Target, an acetyltransferase (GNAT) domain-containing protein from Clostridium: MLSHKGTEAINADRLLLRRFELSDAYDMFKNWANDSEVTKFLSWKPHSSIEVTKEILEKWGNEYNNNIYNWAIELKEIGEVIGSICIVKLDEKNYSCEIGYCTSRIYWGKGIMSESLKAVIDYLFLK

Starting antibody Fv, numbered sequentially along each chain: VH: EVQLVQSGAEVKKPGASVKVSCKASGYASQILWSYWVRQAPGQGLEWIGEINTLNGQTNFNEKFKSRATLTVDTSTSTAYLELSSLRSEDTAVYYCARGNSFKYWGQGTLVTVSS VL: DIQMTQSPSSLSASVGDRVTITCKASQNINKFFAWFQQKPGKAPKGLIYSATKLHSGVPSRFSGSGSGTDFTLTISSLQPEDFATYYCQQNYELPPTFGQGTKVEIK

Here is the predicted structure of the unmutated complex.
């Protein structure tokens, strides 16, 4: 049985993984959620306005009380949220999970995904 | 180290155009959105517009939309503001900034419009 | 456009004083709000984003509070380098707009 509960803050090397806040809507919308190239292979459409992003963040904010696993990826150097990482499916008995991940295109190929993934896996399975 | 460096001061006549450059380096060159803000003498700050440095998407303050052009040269990490049909009230220091929280600012470019 | 109204427009203070500057938005902007510092002849510098979060490298004597329409910047013990003009800014909707500024002067 895993001992962690929901989305707790994780301090990684370049990154702070934390709960989303409503004020993150600005970064989320501008950095990836409105970018059709980011959403190209995803099941959701680019957000047509920041109001869509605000509504989603309000929904997610309410869900944190239900121990969801959904992190904002903050790049500490610039204080911007540049992506998200979440658990789509968690199998505690087999120590496995399915991860959803999305980042701003400007950070692709810079090891952000690898750092985020390692931090989440350590949080889930090493505690 | 200064991460946004702007072109030098300009003196222009009414009706002319001006083009201000803003070269990014370091962490600033990896920031997606570039912004332009101006400050008239003794006045506050006024947002002109923004450009996505990767795909060139722009948004403008309606006040400037008909006269302002924003471009980016990704190979040099340089953003440009061009303001046409200049008037004396366009006399201001023009700043570039990067980051959604406006964390990085250029040193400013004084544009003086006088007849 | 969302109007941002600062008060006071200026104040005089001594080193070591506690300084408080307020900013009021013309509508609810939640925490889509920032504070900037500008010294004469220099570009603005970001101090606080998301109403309460300090940018890296900003001294801990600076703090921000508020949500909705009323926001406060506090300098707990004013230092010589803090004499500057301070601007608030909303980024809730386009265009982002700034307050008219508050000049903090040496007494």
């Amino acid at each position: 049985m895993l001992s962690h509960k929901g989305t707790e803050a994780i301090n990684a090397d370049r990154l702070l993984l934390r709960r989303f806040e409503l004020s993150d809507a600005y970064d989320m919308f501008k950095n990836w959620a409105n970018d059709s190239e980011v959403t190209k292979f995803l099941s959701w459409k680019p957000h047509s306005s920041i109001e869509v992003t605000k509504e989603i963040l309000e929904k997610w904010g309410n869900e944190y009380n239900n121990n969801i696993y959904n992190w904002a990826i903050e790049l500490k150097e610039i204080g911007e949220v540049i992506g998200s990482i979440c658990i789509v499916k968690l199998d505690e008995k087999n120590y496995s999970c399915e991860i959803g991940y999305c980042t701003s295109r400007i950070y692709w190929g810079k090891g952000i995904m690898s750092e985020s993934l390692k931090a989440v896996i350590d949080y889930l399975f090493l505690k | 180290e200064v991460q946004l460096v702007q072109s030098g001061a300009e003196v222009k006549k009414p009706g002319a155009s001006v083009k201000v450059s803003c070269k990014a380096s370091g962490y600033a060159s990896q920031i997606l959105w570039s912004y332009w803000v101006r400050q008239a003498p003794g006045q506050g700050l006024e947002w002109i517009g923004e450009i996505n440095t990767l795909n060139g998407q722009t948004n403008f303050n309606e006040k400037f939309k008909s006269r302002a052009t924003l471009t980016v040269d990704t190979s040099t990490s340089t953003a440009y503001l061009e303001l046409s049909s200049l008037r004396s009230e366009d006399t201001a220091v023009y700043y570039c900034a990067r980051g959604n929280s406006f964390k990085y600012w250029g040193q400013g470019t004084l544009v003086t419009v006088s007849s | 456009d969302i109007q941002m109204t600062q008060s006071p427009s200026s104040l005089s203070a001594s080193v070591g004083d506690r300084v408080t500057i307020t900013c009021k938005a013309s509508q609810n902007i939640n925490k889509f709000f920032a504070w900037f510092q500008q010294k004469p002849g220099k570009a603005p510098k970001g101090l606080i984003y998301s109403a309460t979060k300090l940018h890296s490298g900003v001294p801990s004597r600076f703090s921000g509070s508020g949500s909705g329409t009323d926001f406060t910047l506090t300098i707990s013990s004013l230092q010589p380098e803090d004499f500057a003009t301070y601007y608030c800014q909303q980024n809730y909707e386009l265009p982002p707009t700034f307050g008219q500024g508050t000049k903090v002067e040496i007494k």

All structures and binding effects described here are computed, not measured.

## Mutant 1

Problem: VL N91 in CDR-L3 packs against Y26 on a target helix. What does VL N91→L do?

Solution: The calculation strongly disfavors it. No reliable pose emerges, so contacts cannot explain the result. The starting design stays the running best.

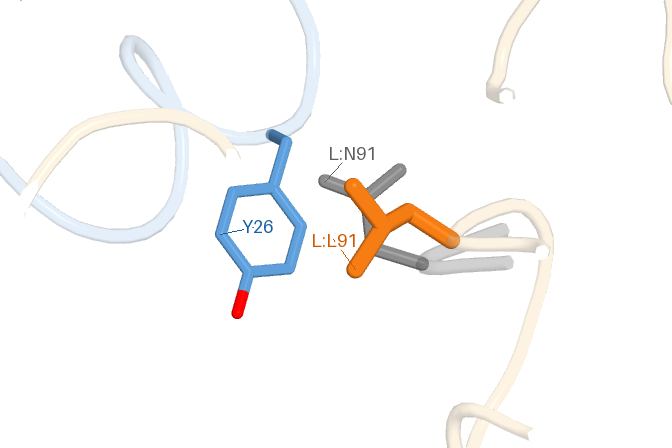
VL N91→L beside target Y26, with the old side chain gray, the new one orange and target residues blue. Here and below, any dashes link polar atoms that lie close in one sampled model; a bond that most other predictions lack is treated as absent in the text.

## Mutant 2

Problem: VH Y35 packs against target K30, VH G99 grazes target E80, and VH Y104 rests on target I78. How does VH Y35→R/G99→S/Y104→Q fare?

Solution: It underperforms in silico and is dropped. VH S99 packs against target E80, but VH Q104 leaves target I78, and VH R35 puts a positive charge near target K30. Repulsion and lost packing may both contribute.

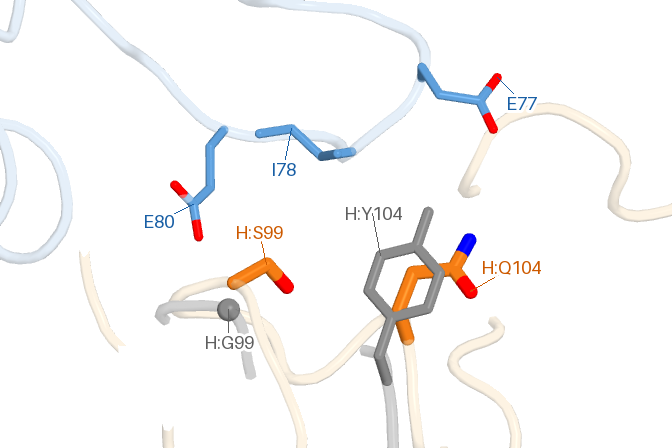
VH Y104→Q/G99→S with target E77, I78 and E80.

## Mutant 3

Problem: VH W33 packs against target K30 and hydrogen-bonds to its backbone. VH K103 bonds to target E77's backbone and touches target I78, while VL N91 meets target Y26. What follows from VH W33→E/VH K103→S/VL N91→S?

Solution: By the model, binding becomes far less likely. The pose is uncertain, no single mutation can be blamed, and none is kept.

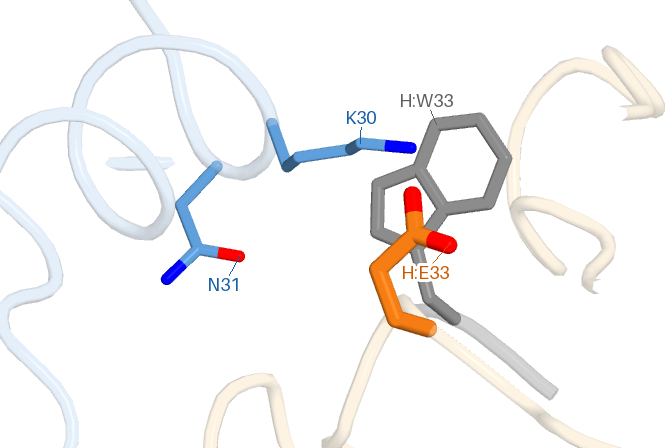
VH W33→E with target K30 and N31.

## Mutant 4

Problem: VH S34 in CDR-H1 has no consistent target contact. Does VH S34→A matter?

Solution: The score hardly moves, so the running best stands. Alanine makes no steady contact either, although VH K103 and Y104 stop packing against target I78.

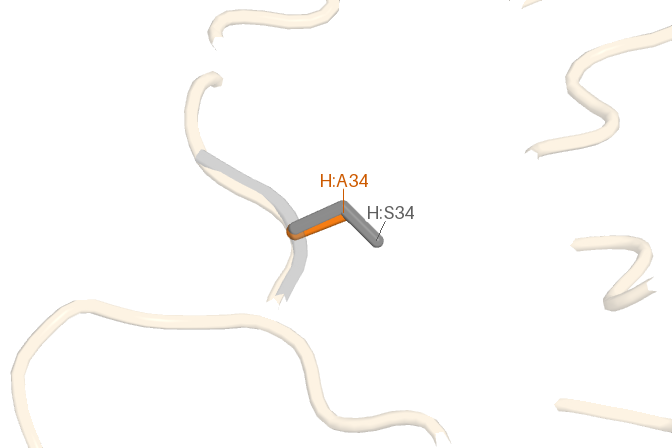
VH S34→A, with no target residue close enough to draw.

## Mutant 5

Problem: VH W33 in CDR-H1 holds target K30 through packing and a backbone hydrogen bond. What about VH W33→E alone?

Solution: It performs about equally in silico and is not adopted. The pose shifts: glutamate still packs against target K30 but loses the bond and approaches the like charges of target D27 and E80. VH N100 loses some contacts, while VH Q30 and I31 gain others that may compensate. This mutation alone therefore cannot explain mutant 3.

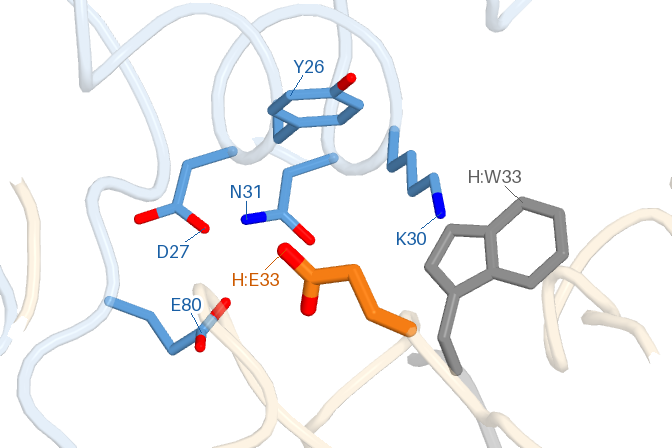
VH W33→E with target Y26, D27, K30, N31 and E80.

## Mutant 6

Problem: VH E50 in CDR-H2 forms a salt bridge with target K30. How does VH E50→L compare?

Solution: It is far inferior by the score, yields no dependable pose and is discarded. Leucine cannot pair with a charge, so losing the salt bridge is the likely cause.

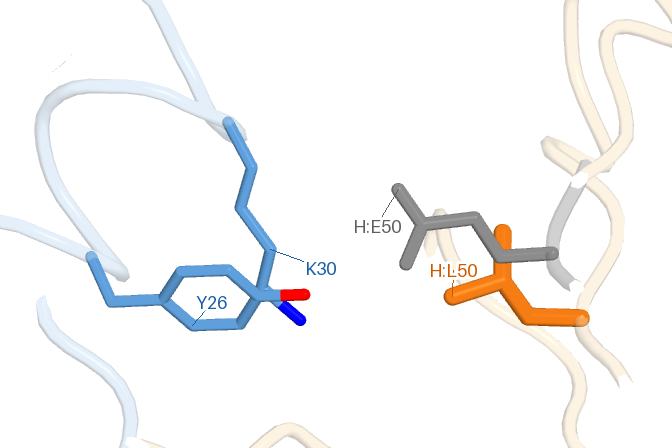
VH E50→L with target Y26 and K30.

## Mutant 7

Problem: Framework residue VL Y49 brushes target strand residues E74 and G79. What is the effect of VL Y49→H?

Solution: The calculation has no real preference, and the running best remains. Histidine makes no steady contact, and VH Y104 stops packing against target I78. Tyrosine's light touch apparently adds little in this design.

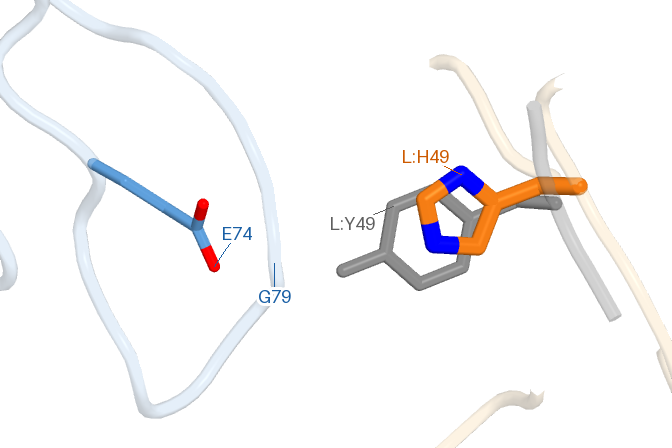
VL Y49→H with target E74 and G79.

## Mutant 8

Problem: VH N100 in CDR-H3 packs against target Y26, K30 and E80. It hydrogen-bonds to target D27 and N31 and, through its backbone, to E80. What happens with VH N100→A?

Solution: The mutant underperforms badly in silico, has no trustworthy pose and is dropped. A methyl group can neither hydrogen-bond nor fill the same space, which probably explains the loss.

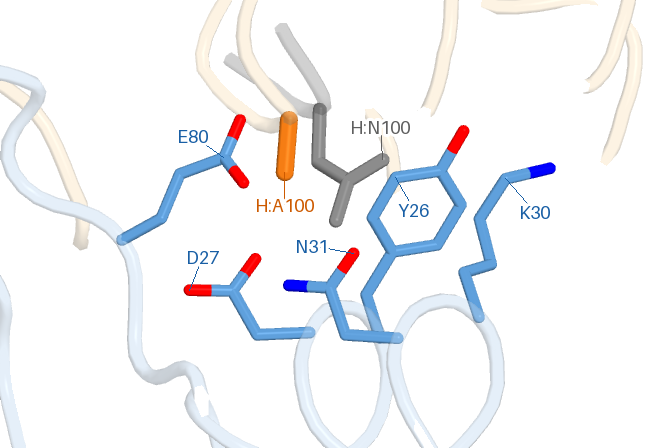
VH N100→A with target Y26, D27, K30, N31 and E80.

## Mutant 9

Problem: VH N100 sits between the target's D27 helix and E80 strand. How does the similarly sized VH N100→D fare?

Solution: The calculation strongly disfavors it, and it is set aside without a credible pose. Aspartate lacks the amide's hydrogen-bond donor and would bring negative charge near two target acids. Shape alone seems insufficient.

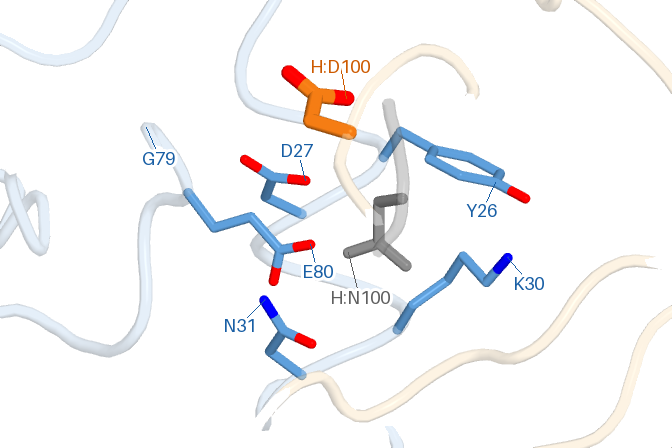
VH N100→D with target Y26, D27, K30, N31, G79 and E80.

## Mutant 10

Problem: VH L32 in CDR-H1 packs against target N31 and I106, VL H55 in CDR-L2 has no steady contact, and VL N91 meets target Y26. What does VH L32→P/VL H55→F/VL N91→L do?

Solution: The model rates it more likely to bind, making it the running best. VH P32 only grazes target K30 and I106, VL F55 has no steady partner, and VL L91 packs against target Y26. VL Y49 gains a bond to target G79's backbone, while VH Y27, Q30 and I31 lose contacts.

These contacts do not explain the gain, and no mutation can take sole credit. VL N91→L was strongly disfavored alone, so its effect evidently depends on context.

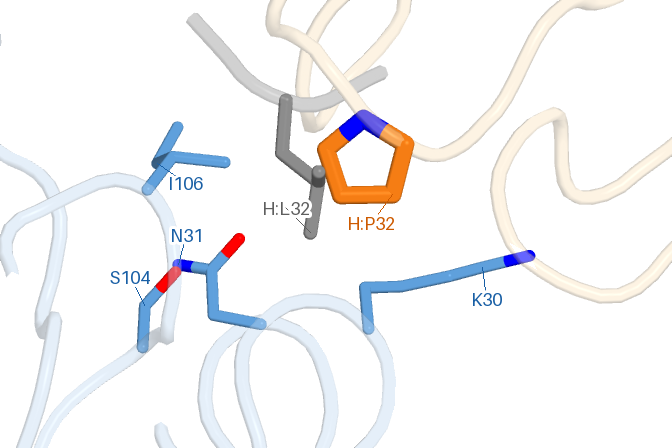
VH L32→P with target K30, N31, S104 and I106.

## Mutant 11

Problem: In the running best, VH G99 in CDR-H3 makes no steady target contact. What does VH G99→N change?

Solution: It is superior by the score and is carried forward. Asparagine hydrogen-bonds to target I78's backbone and to target E80, against which it also packs. VH N100 gains a backbone bond to target Y26, VH Y104 packs against target I78, and VL Y49 switches its bond from target G79 to E74. A neutral amide probably suits this spot by supplying donors that glycine lacks.

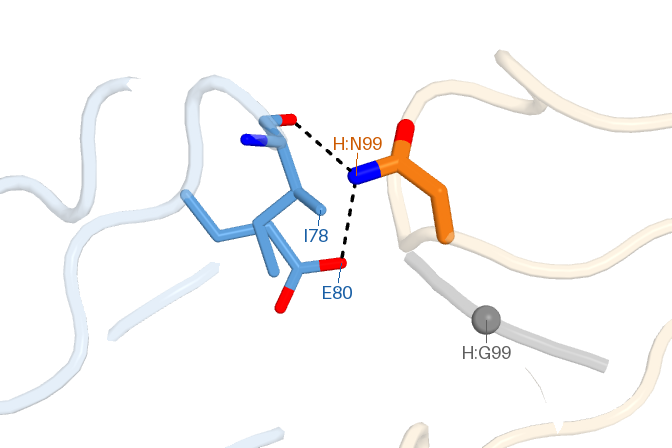
VH G99→N with target I78 and E80.

## Mutant 12

Problem: VH Y35 packs against target K30, VL F32 against target L22, S23, A25, Y26 and K54, and VL L91 against target Y26. How does VH Y35→T/VL F32→W/VL L91→R compare?

Solution: It is much less likely to bind, by the model, and is not kept. VL W32 bonds to the backbone of target L22 and S23 but no longer packs against L22 or Y26. VL R91 only skims target Y26, VH N100 loses its bond to that residue, and VH T35 loses target K30. A looser hold on this helix is a plausible shared cause.

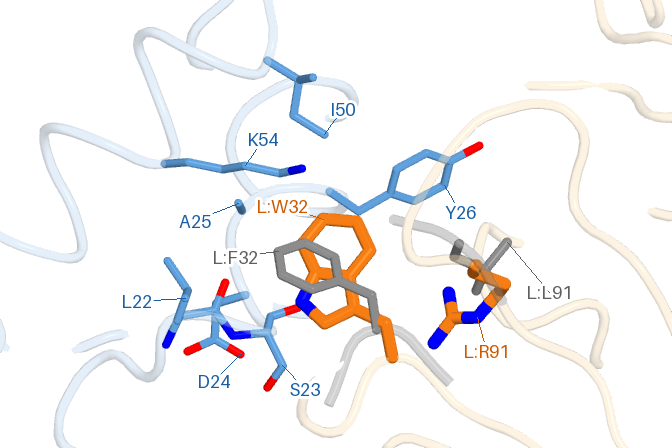
VL F32→W/L91→R with target L22, S23, D24, A25, Y26, I50 and K54.

## Mutant 13

Problem: VH I31 in CDR-H1 lightly touches target I78, E80 and I106. What comes of VH I31→L?

Solution: It outperforms the running best in silico and replaces it. Leucine makes similarly faint contacts, with target I78, I106 and Y107, so these offer no clear explanation.

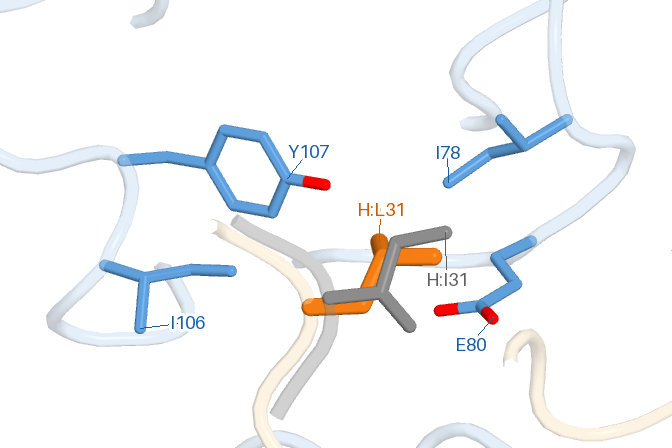
VH I31→L with target I78, E80, I106 and Y107.

## Mutant 14

Problem: VH N55 grazes target R105. VL Y49 bonds to target E74 and packs against G79, while VL Y92 packs against target K54 and bonds to it through its backbone. What about VH N55→D/VL Y49→R/VL Y92→L?

Solution: The calculation disfavors it, leaving the running best in place. VL R49 forms a salt bridge with target E74 and bonds to G79's backbone, but lies near the target's positive R18. VL L92 scarcely reaches target K54, VH D55 has no steady partner, and VH Q30 and L54 lose contacts. Together, these costs may outweigh the new bonds.

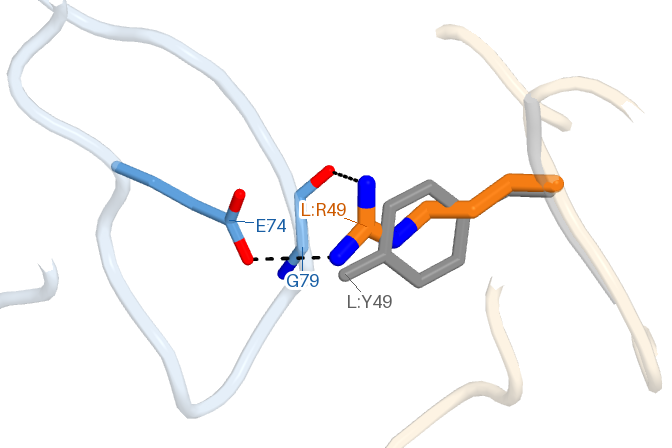
VL Y49→R with target E74 and G79.

## Mutant 15

Problem: VH Y104 in CDR-H3 packs against target loop residue I78. What does VH Y104→F do?

Solution: The two are about level by the score, so tyrosine stays. Phenylalanine keeps the packing, suggesting that the hydroxyl is dispensable.

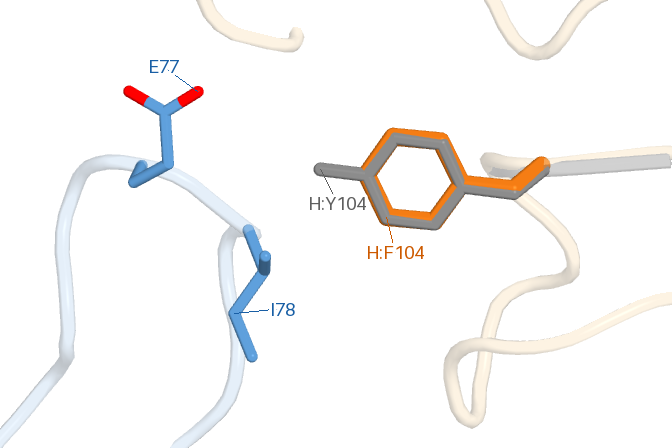
VH Y104→F with target E77 and I78.

## What the predictions favor

Mutant 13 is the overall best, strongly favored over the start by the calculation and with a confidently modelled interface. It carries VH I31→L/L32→P/G99→N and VL H55→F/N91→L.

Final sequence: VH: EVQLVQSGAEVKKPGASVKVSCKASGYASQLPWSYWVRQAPGQGLEWIGEINTLNGQTNFNEKFKSRATLTVDTSTSTAYLELSSLRSEDTAVYYCARNNSFKYWGQGTLVTVSS VL: DIQMTQSPSSLSASVGDRVTITCKASQNINKFFAWFQQKPGKAPKGLIYSATKLFSGVPSRFSGSGSGTDFTLTISSLQPEDFATYYCQQLYELPPTFGQGTKVEIK

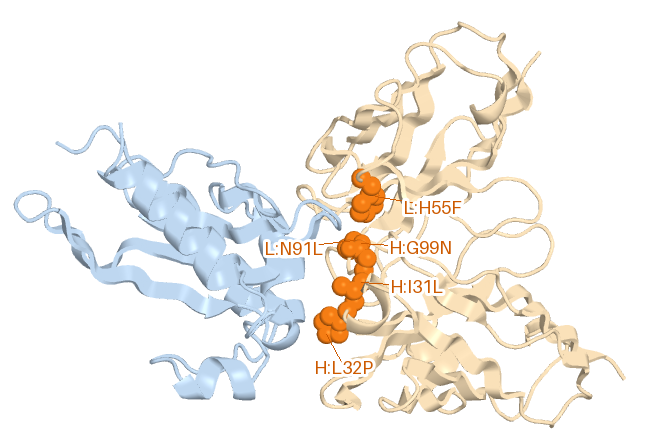
The final complex, with the target pale blue, the binder pale orange and side chains that differ from the start as orange spheres.

The predictions favor a firm hold on the target helix bearing Y26, D27, K30 and N31, and on the I78–E80 stretch beside it. The clearest preferences are an acid at VH 50 to pair with target K30 and neutral amides at VH 99 and 100 to bond with backbone groups and target acids.

Around this core, the best design packs VL F32 and L91 against target Y26, VH W33 and Y35 against target K30, and VL Y92 against target K54, though these preferences are less certain. Either tyrosine or phenylalanine serves at VH 104, against target I78.

The calculations argue against leucine at VH 50 and alanine or aspartate at VH 100. More tentatively, since the evidence comes from combined mutations, they discourage adding positive charge near target K30 or R18 and giving up packing on target Y26 or K54.